The target is peptidase M52 from Streptosporangiaceae.

Target sequence: MAGRTVVIGIGNDCRGDDAAGLEAVRLLAAAVPAHVTVALSRGDPAGLVETWTGAGLAVVVDAAASGAPPGTVHRYRETPAEPGPGLPARSPPTGTHSAGLAEAVGLGRVLGRLPRELVVYGIEGADFAVGAAMTPVVARATQRVAALVAGRITSRSPLSLDDPLPPV

Starting binder sequence: SFYRRLKRLLREEIERFGRNDEDDKEELKRFFKRLREVAKRYPIFTDALNEFIREAKKLFFRR

Structure prediction before any mutation:
């Protein structure tokens, strides 16, 4: 067995485009093999570390707020031996003390609890207002990321930055 | 919650250390140093990690 695969959606359904990671993982859940773990998270670093400990591959989908055009898909890779270039900014949490994904990676590294490979998709959001619906451009990007991730996991192909986003 | 899950993970990491084992005490000091570096990098952890280190020191370095 090549090791456990985990797919984690991070976000907040109550804050517009901050739901993108959660929605991507909901969409792909029916398309991945039953042995793939699918989890939803509000971004609690300790919870993320618990979820991905022991995984051979962890794929995370989250929203980003980096100033790129809405719907832009960012991709990053982290391994225990090869730290990535840095994760995109995430919208600030409101009314919680939860930290984001970067904090989970830093904590996991110190505890020796990183997956063998961590791949992160960040979906640039447009509207993070409380109570807002996800914007159409972000919803389309979310569908594309879900299809990409589900396709690569089921084919066992390495996830690649050069892979084109599938059509909606 | 965040604070409770973090404290549980940290407690699990120190369960293997013997209170009267000098090699374990030295390893635990190195672990505290790494935790402090995490707090410098990610300030959201500062209060929880400092509290954990203070409590762990009472268990392993004070009688």
């Amino acid at each position: 067995m090549a090791g456990r695969t985990v797919v984690i959606g991070i976000g907040n359904d109550c804050r517009g485009d901050d739901a993108a990671g959660l929605e991507a993982v909901r969409l792909l859940a029916a398309a991945v093999p039953a042995h793939v773990t699918v989890a939803l998270s509000r971004g609690d670093p300790a919870g993320l570390v618990e979820t991905w400990t022991g995984a051979g591959l962890a794929v995370v989908v989250d929203a980003a707020a980096s100033g790129a055009p809405p719907g832009t898909v960012h991709r990053y890779r982290e391994t225990p031996a090869e730290p990535g270039p840095g994760l995109p900014a995430r919208s600030p949490p409101t009314g919680t003390h939860s930290a984001g994904l970067a904090e989970a990676v830093g904590l996991g590294r110190v505890l020796g609890r990183l997956p063998r490979e961590l791949v992160v998709y960040g979906i640039e959001g447009a509207d993070f207002a409380v109570g807002a619906a996800m914007t159409p451009v972000v919803a389309r990007a979310t569908q594309r990321v879900a299809a990409l991730v589900a396709g690569r996991i089921t084919s066992r192909s390495p996830l690649s930055l050069d892979d084109p986003l599938p059509p909606v | 919650s965040f604070y409770r899950r973090l404290k549980r993970l940290l407690r699990e990491e120190i369960e293997r250390f013997g209170r009267n084992d000098e090699d374990d005490k030295e390893e635990l000091k190195r672990f505290f140093k790494r935790l402090r570096e995490v707090a410098k990098r990610y300030p959201i952890f500062t209060d929880a990690l400092n509290e954990f280190i203070r409590e762990a020191k009472k268990l392993f370095f004070r009688r």

All structures and changes in binding described here are computed predictions, not measurements.

## Mutant 1: I44L

The replacement I44L, in helix 3 of the binder, leaves predicted affinity about the same. I44 rests against target A99, whereas leucine only grazes target P45, and binder L9 loses its contact with target L111. The exact fit of isoleucine here seems to matter little. The starting design remains the running best.

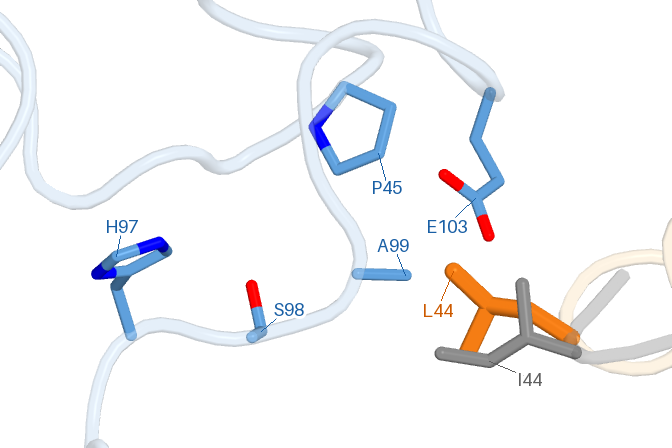
I44L is shown with target P45, H97, S98, A99 and E103, with the old side chain in gray, the new one in orange and target residues in blue. These views use one predicted model apiece and draw its polar contacts as dashes; the discussion ignores those that don't recur across predictions.

## Mutant 2: L10T

With L10T in helix 1, the design ranks far worse, and the replacement is dropped. L10 makes only marginal contact with target L111, yet the mutant cannot be placed reliably on the target. Threonine is smaller, more polar and less suited to a helix, so it may disturb the binder's own fold.

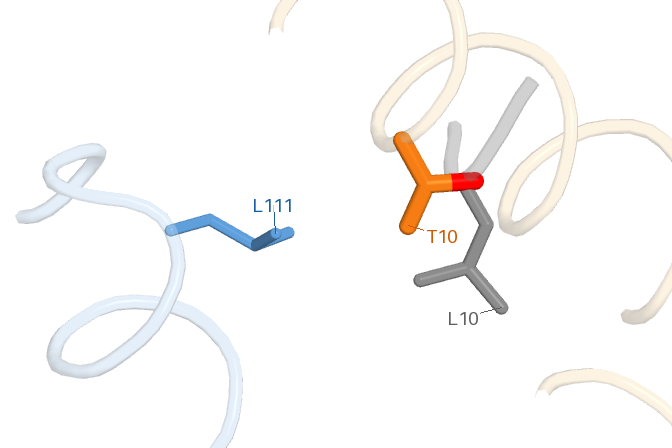
L10T is shown beside target L111.

## Mutant 3: E13R and I44V

Combining E13R in helix 1 with I44V in helix 3 makes predicted affinity rise sharply. E13 forms a salt bridge with target R113, while the new arginine lies against target L111, presumably using the nonpolar part of its long side chain. V44 keeps the contact that isoleucine makes with target A99. The gain comes despite the loss of a salt bridge and cannot be assigned to either replacement alone. Both enter the running best.

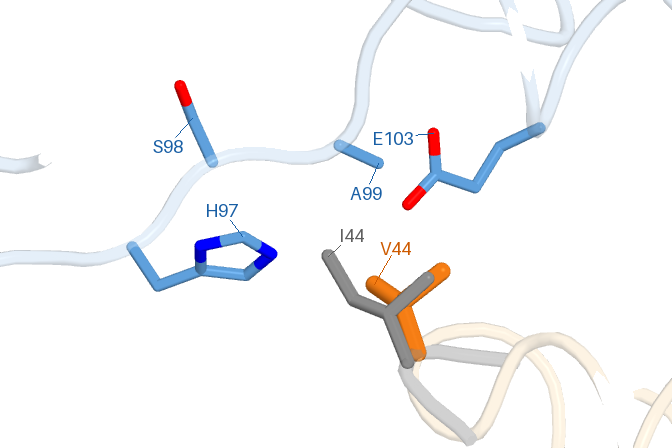
I44V is shown with target H97, S98, A99 and E103.

## Mutant 4: R5Q

R5Q, in helix 1, is expected to hurt binding and is not kept. R5 forms salt bridges with target D44 and E50 and packs against A46 and E50. Glutamine only brushes target D44, A46 and G47, and binder L9 loses contact with target R113. A shorter, neutral side chain cannot pair with the two acidic groups as arginine does, which probably accounts for the decline.

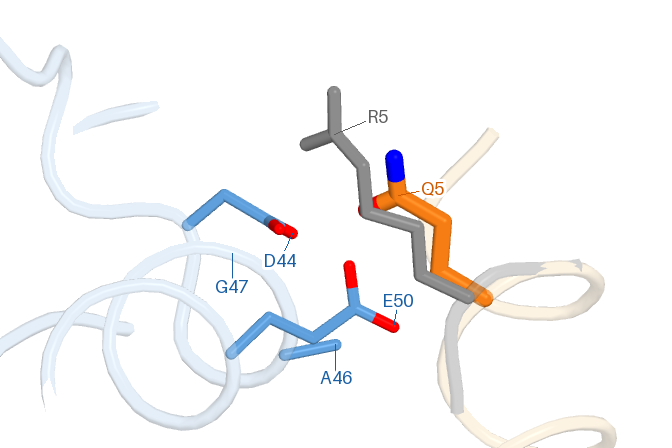
R5Q is shown with target D44, A46, G47 and E50.

## Mutant 5: Y42F

The loop replacement Y42F ranks about level with the running best, which keeps its tyrosine. Both rings lie against target A102 and E103, although only tyrosine also reaches G106. Neither the hydroxyl group nor that extra contact appears to contribute much.

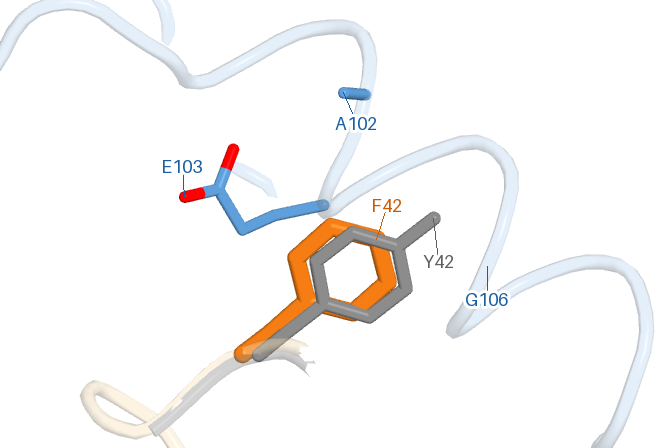
Y42F is shown beside target A102, E103 and G106.

## Mutant 6: L9M and V38E

The mutant carrying L9M in helix 1 and V38E in helix 2 is a far poorer predicted binder, and neither replacement is retained. L9 sits among target A46, V49, E50, L111 and R113, and V38 meets target V110. No dependable binding arrangement emerges for the mutant. Flexible methionine may fit the leucine site poorly, or glutamate may put a charge against a nonpolar surface, but the two effects cannot be separated.

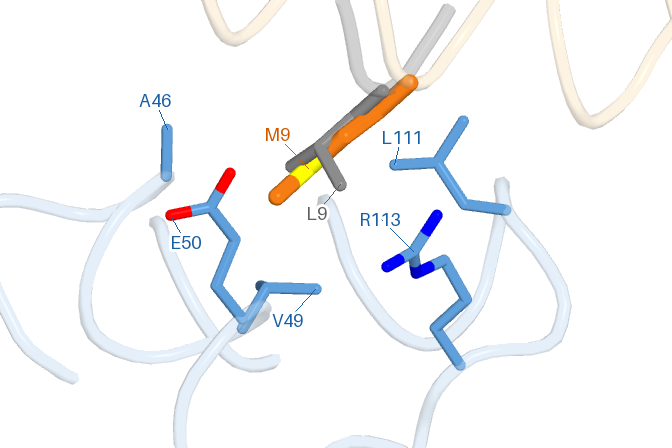
L9M is shown with target A46, V49, E50, L111 and R113.

## Mutant 7: L9I

Predicted affinity falls steeply with L9I in helix 1, so leucine stays. Isoleucine still touches target A46 and R113 but gives up V49, E50 and L111. Elsewhere, binder L35 loses contact with target V110, while binder R13 gains a hydrogen bond to the backbone of target L111. Isoleucine has the same volume as leucine but branches closer to the backbone, which suggests that this site depends on shape as well as hydrophobicity.

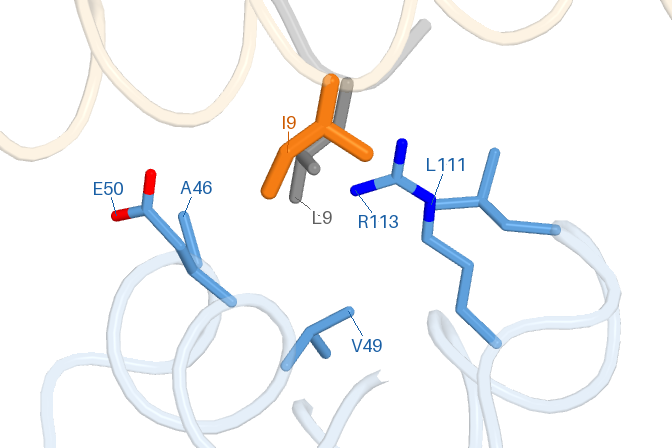
L9I is shown among target A46, V49, E50, L111 and R113.

## Mutant 8: F31L

F31L, in helix 2, gives a better predicted binder and joins the running best. F31 packs against target L111, whereas leucine only skims target V110. Binder L9 also loses its contact with target L111, and binder Y42 its contact with target G106. These losses do not explain the improvement. The smaller side chain may let the binder's helices settle more favorably, though that is conjecture.

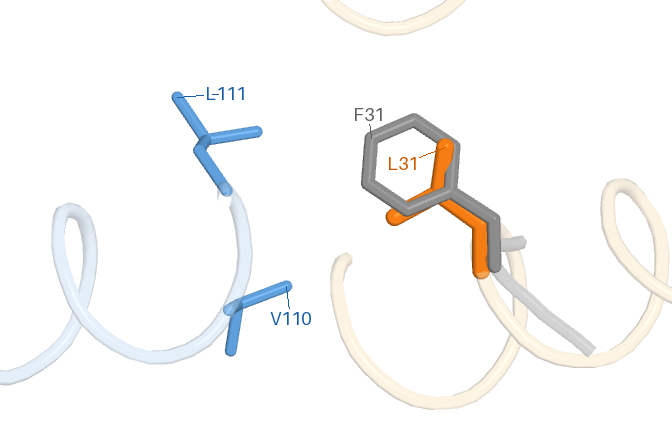
F31L is shown beside target V110 and L111.

## Mutant 9: R8F

The helix 1 mutant R8F is expected to be a much weaker binder and is set aside. R8 forms a salt bridge with target E50, which phenylalanine hardly reaches. The ring offers a carboxylate neither a positive charge nor a hydrogen bond donor, so the lost pairing is the likely cause.

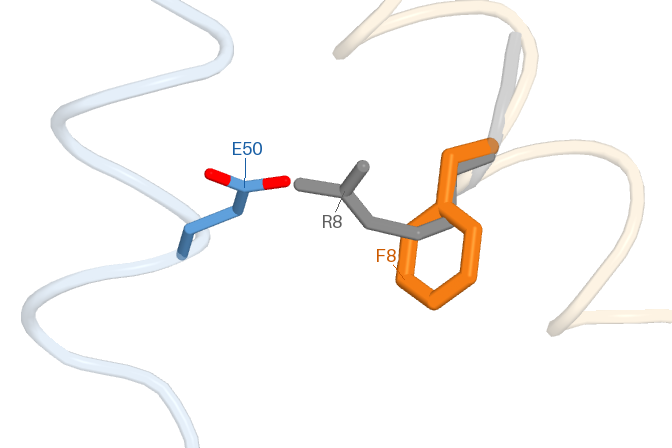
R8F is shown with target E50.

## Mutant 10: L6K and F45N

Together, L6K in helix 1 and F45N in helix 3 rank far worse and are discarded. L6 contacts target L107, and F45 lies across target P45, E103 and L107. The mutant has no well-defined position on the target. Both replacements put polar groups where nonpolar side chains cover target L107, which plausibly breaks up a hydrophobic patch, but the share due to each is unknown.

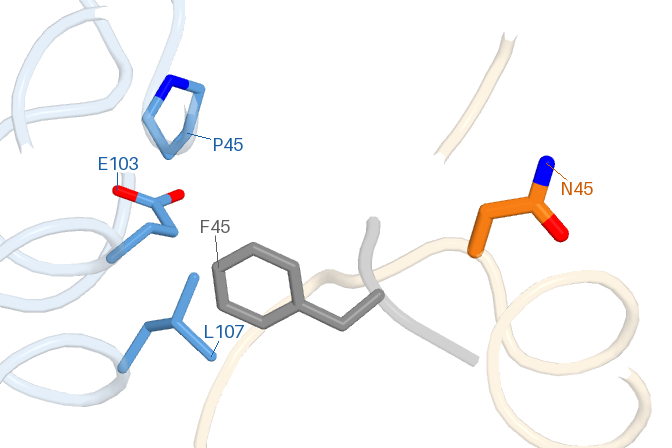
F45N, with the mutant laid onto the earlier design's pose, is shown with target P45, E103 and L107.

## Mutant 11: R13Q

R13Q, in helix 1, causes a large fall in predicted affinity, and arginine is retained. Both side chains rest on target L111, so the contacts alone do not account for the difference. Arginine's greater length or its positive charge may matter. The result suggests that R13 is important to the running best, although it does not isolate the earlier change from glutamate.

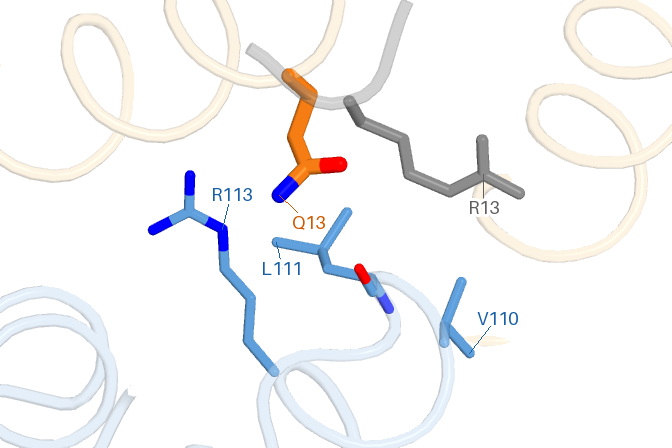
R13Q is shown with target V110, L111 and R113.

## Mutant 12: R8L

R8L, in helix 1, is expected to hurt binding badly and is not adopted. The salt bridge with target E50 disappears, and leucine makes no consistent contact with the target. An aromatic and an aliphatic side chain now fare similarly here, supporting the inference that position 8 contributes through charge pairing.

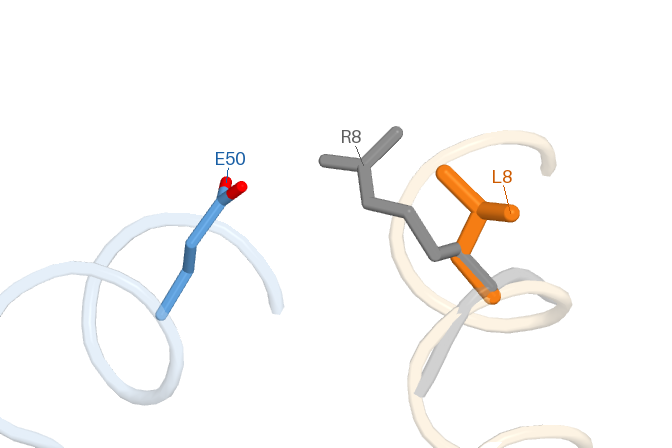
R8L is shown beside target E50.

## Mutant 13: F2Y and R13Y

Pairing F2Y with R13Y, both in helix 1, yields a much poorer predicted binder, and the running best is unchanged. Y2 keeps the contacts of F2 with target D44 and P45 but not A46, while Y13, like arginine, meets target L111.

Contacts shift along the rest of the helix. Binder L6 trades target L107 for A46, binder L9 trades target E50 for L111, and binder L10 also gains L111. The salt bridge between binder E12 and target R113 is lost. The helix may be sitting differently, though this mutant alone cannot show which tyrosine is responsible.

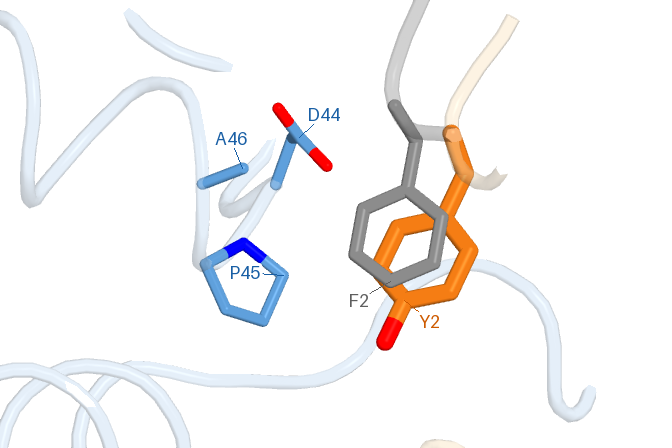
F2Y is shown with target D44, P45 and A46.

## Mutant 14: F2Y

On its own, F2Y ranks worse and is not carried forward. Either ring contacts target D44, P45 and A46, leaving no obvious explanation, although the added hydroxyl may be costly to bury. The decline is smaller than that of the double mutant, which suggests that R13Y adds a penalty there.

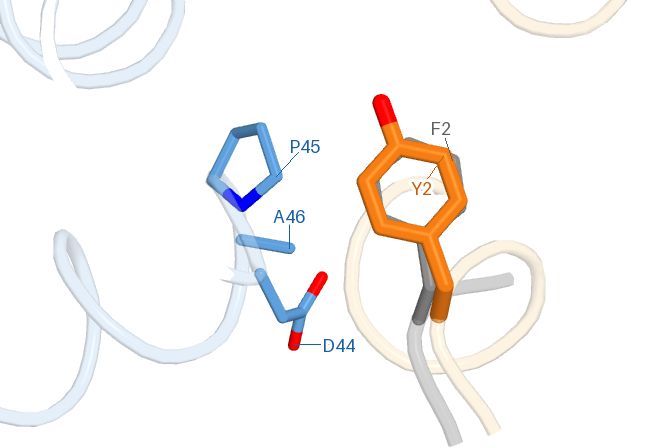
The single replacement F2Y is shown beside target D44, P45 and A46.

## Mutant 15: E12Y

With E12Y in helix 1, the design is expected to be a far weaker binder, so glutamate stays. E12 forms a salt bridge with target R113, whereas tyrosine simply lies against that residue. Contact with a neutral ring appears to be a poor substitute for an opposite charge.

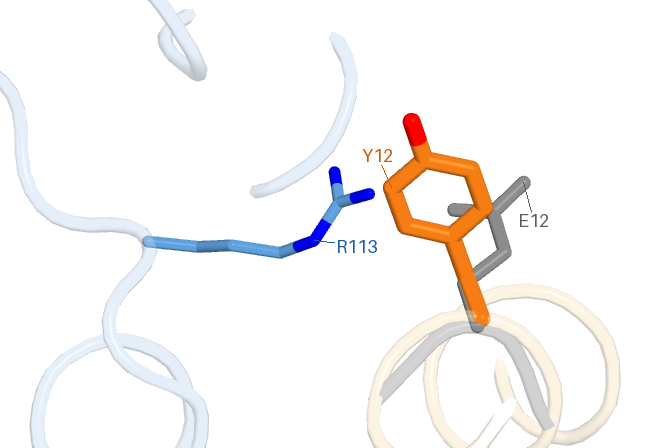
E12Y is shown with target R113.

## Mutant 16: Y42W

Predicted affinity is essentially unchanged by the loop replacement Y42W, and the running best keeps Y42. Tryptophan preserves the contacts with target A102 and E103 and adds G106. Phenylalanine, tyrosine and tryptophan all perform similarly, so this position seems to accept aromatic rings of different sizes.

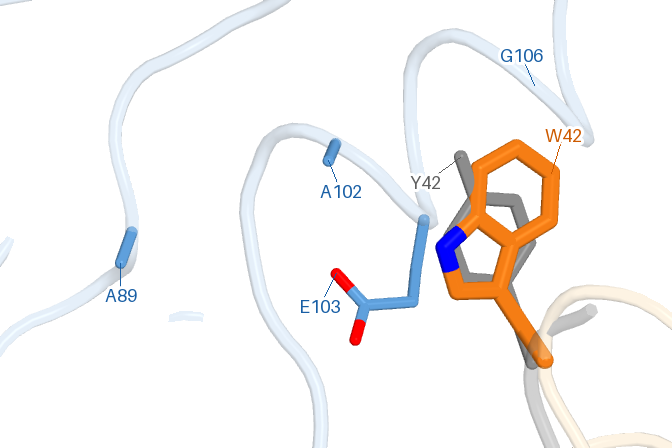
Y42W is shown with target A89, A102, E103 and G106.

## Mutant 17: V38L

V38L, in helix 2, is expected to help binding and becomes part of the running best. Valine touches only target V110, while leucine also reaches G106 and L107. The longer nonpolar side chain probably fills space along this target helix, where glycine, having no side chain, leaves room.

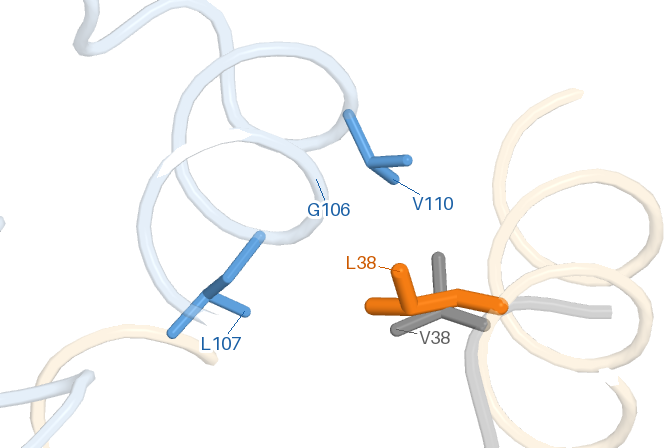
V38L is shown with target G106, L107 and V110.

## The best design and what the predictions favor

The best design overall carries E13R, F31L, V38L and I44V. It ranks far better than the starting design, and its interface is predicted with confidence.

Final binder sequence: SFYRRLKRLLRERIERFGRNDEDDKEELKRLFKRLRELAKRYPVFTDALNEFIREAKKLFFRR

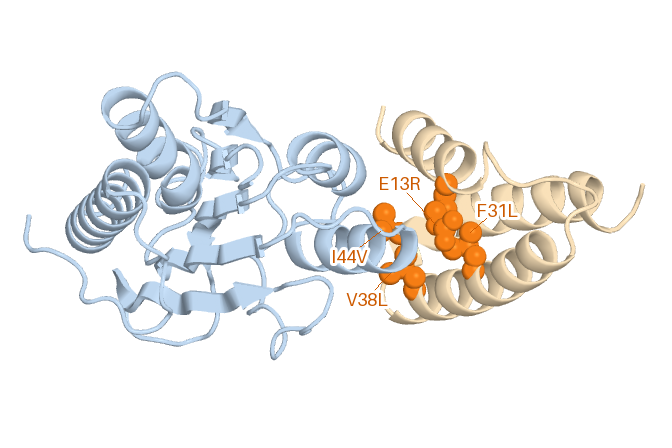
The final complex is shown with the target in pale blue, the binder in pale orange and the side chains that differ from the start as orange spheres.

The predictions favor closely fitted nonpolar side chains against the target's helices. Leucine suits binder position 9, facing target A46, V49 and E50, and position 38, facing target G106, L107 and V110. Phenylalanine is preferred to tyrosine at position 2, by target D44 and P45. Binder L6 and F45 cover target L107 and appear to need hydrophobic character, although they are tested only together. Leucine is favored over phenylalanine at position 31, for reasons that remain unclear.

Around this packing, the predictions favor complementary charges on binder helix 1: R5 for target D44, R8 for target E50 and E12 for target R113. Arginine is also preferred at position 13, where it lies on target L111. Position 42 accepts each aromatic residue tried, and position 44 appears tolerant of branched aliphatic ones.

The changes to avoid, on these predictions, are neutral replacements at binder positions 5, 8, 12 and 13, isoleucine at 9 and threonine at 10. Polar residues at 6, 38 and 45 are also suspect, though that evidence comes only from double mutants.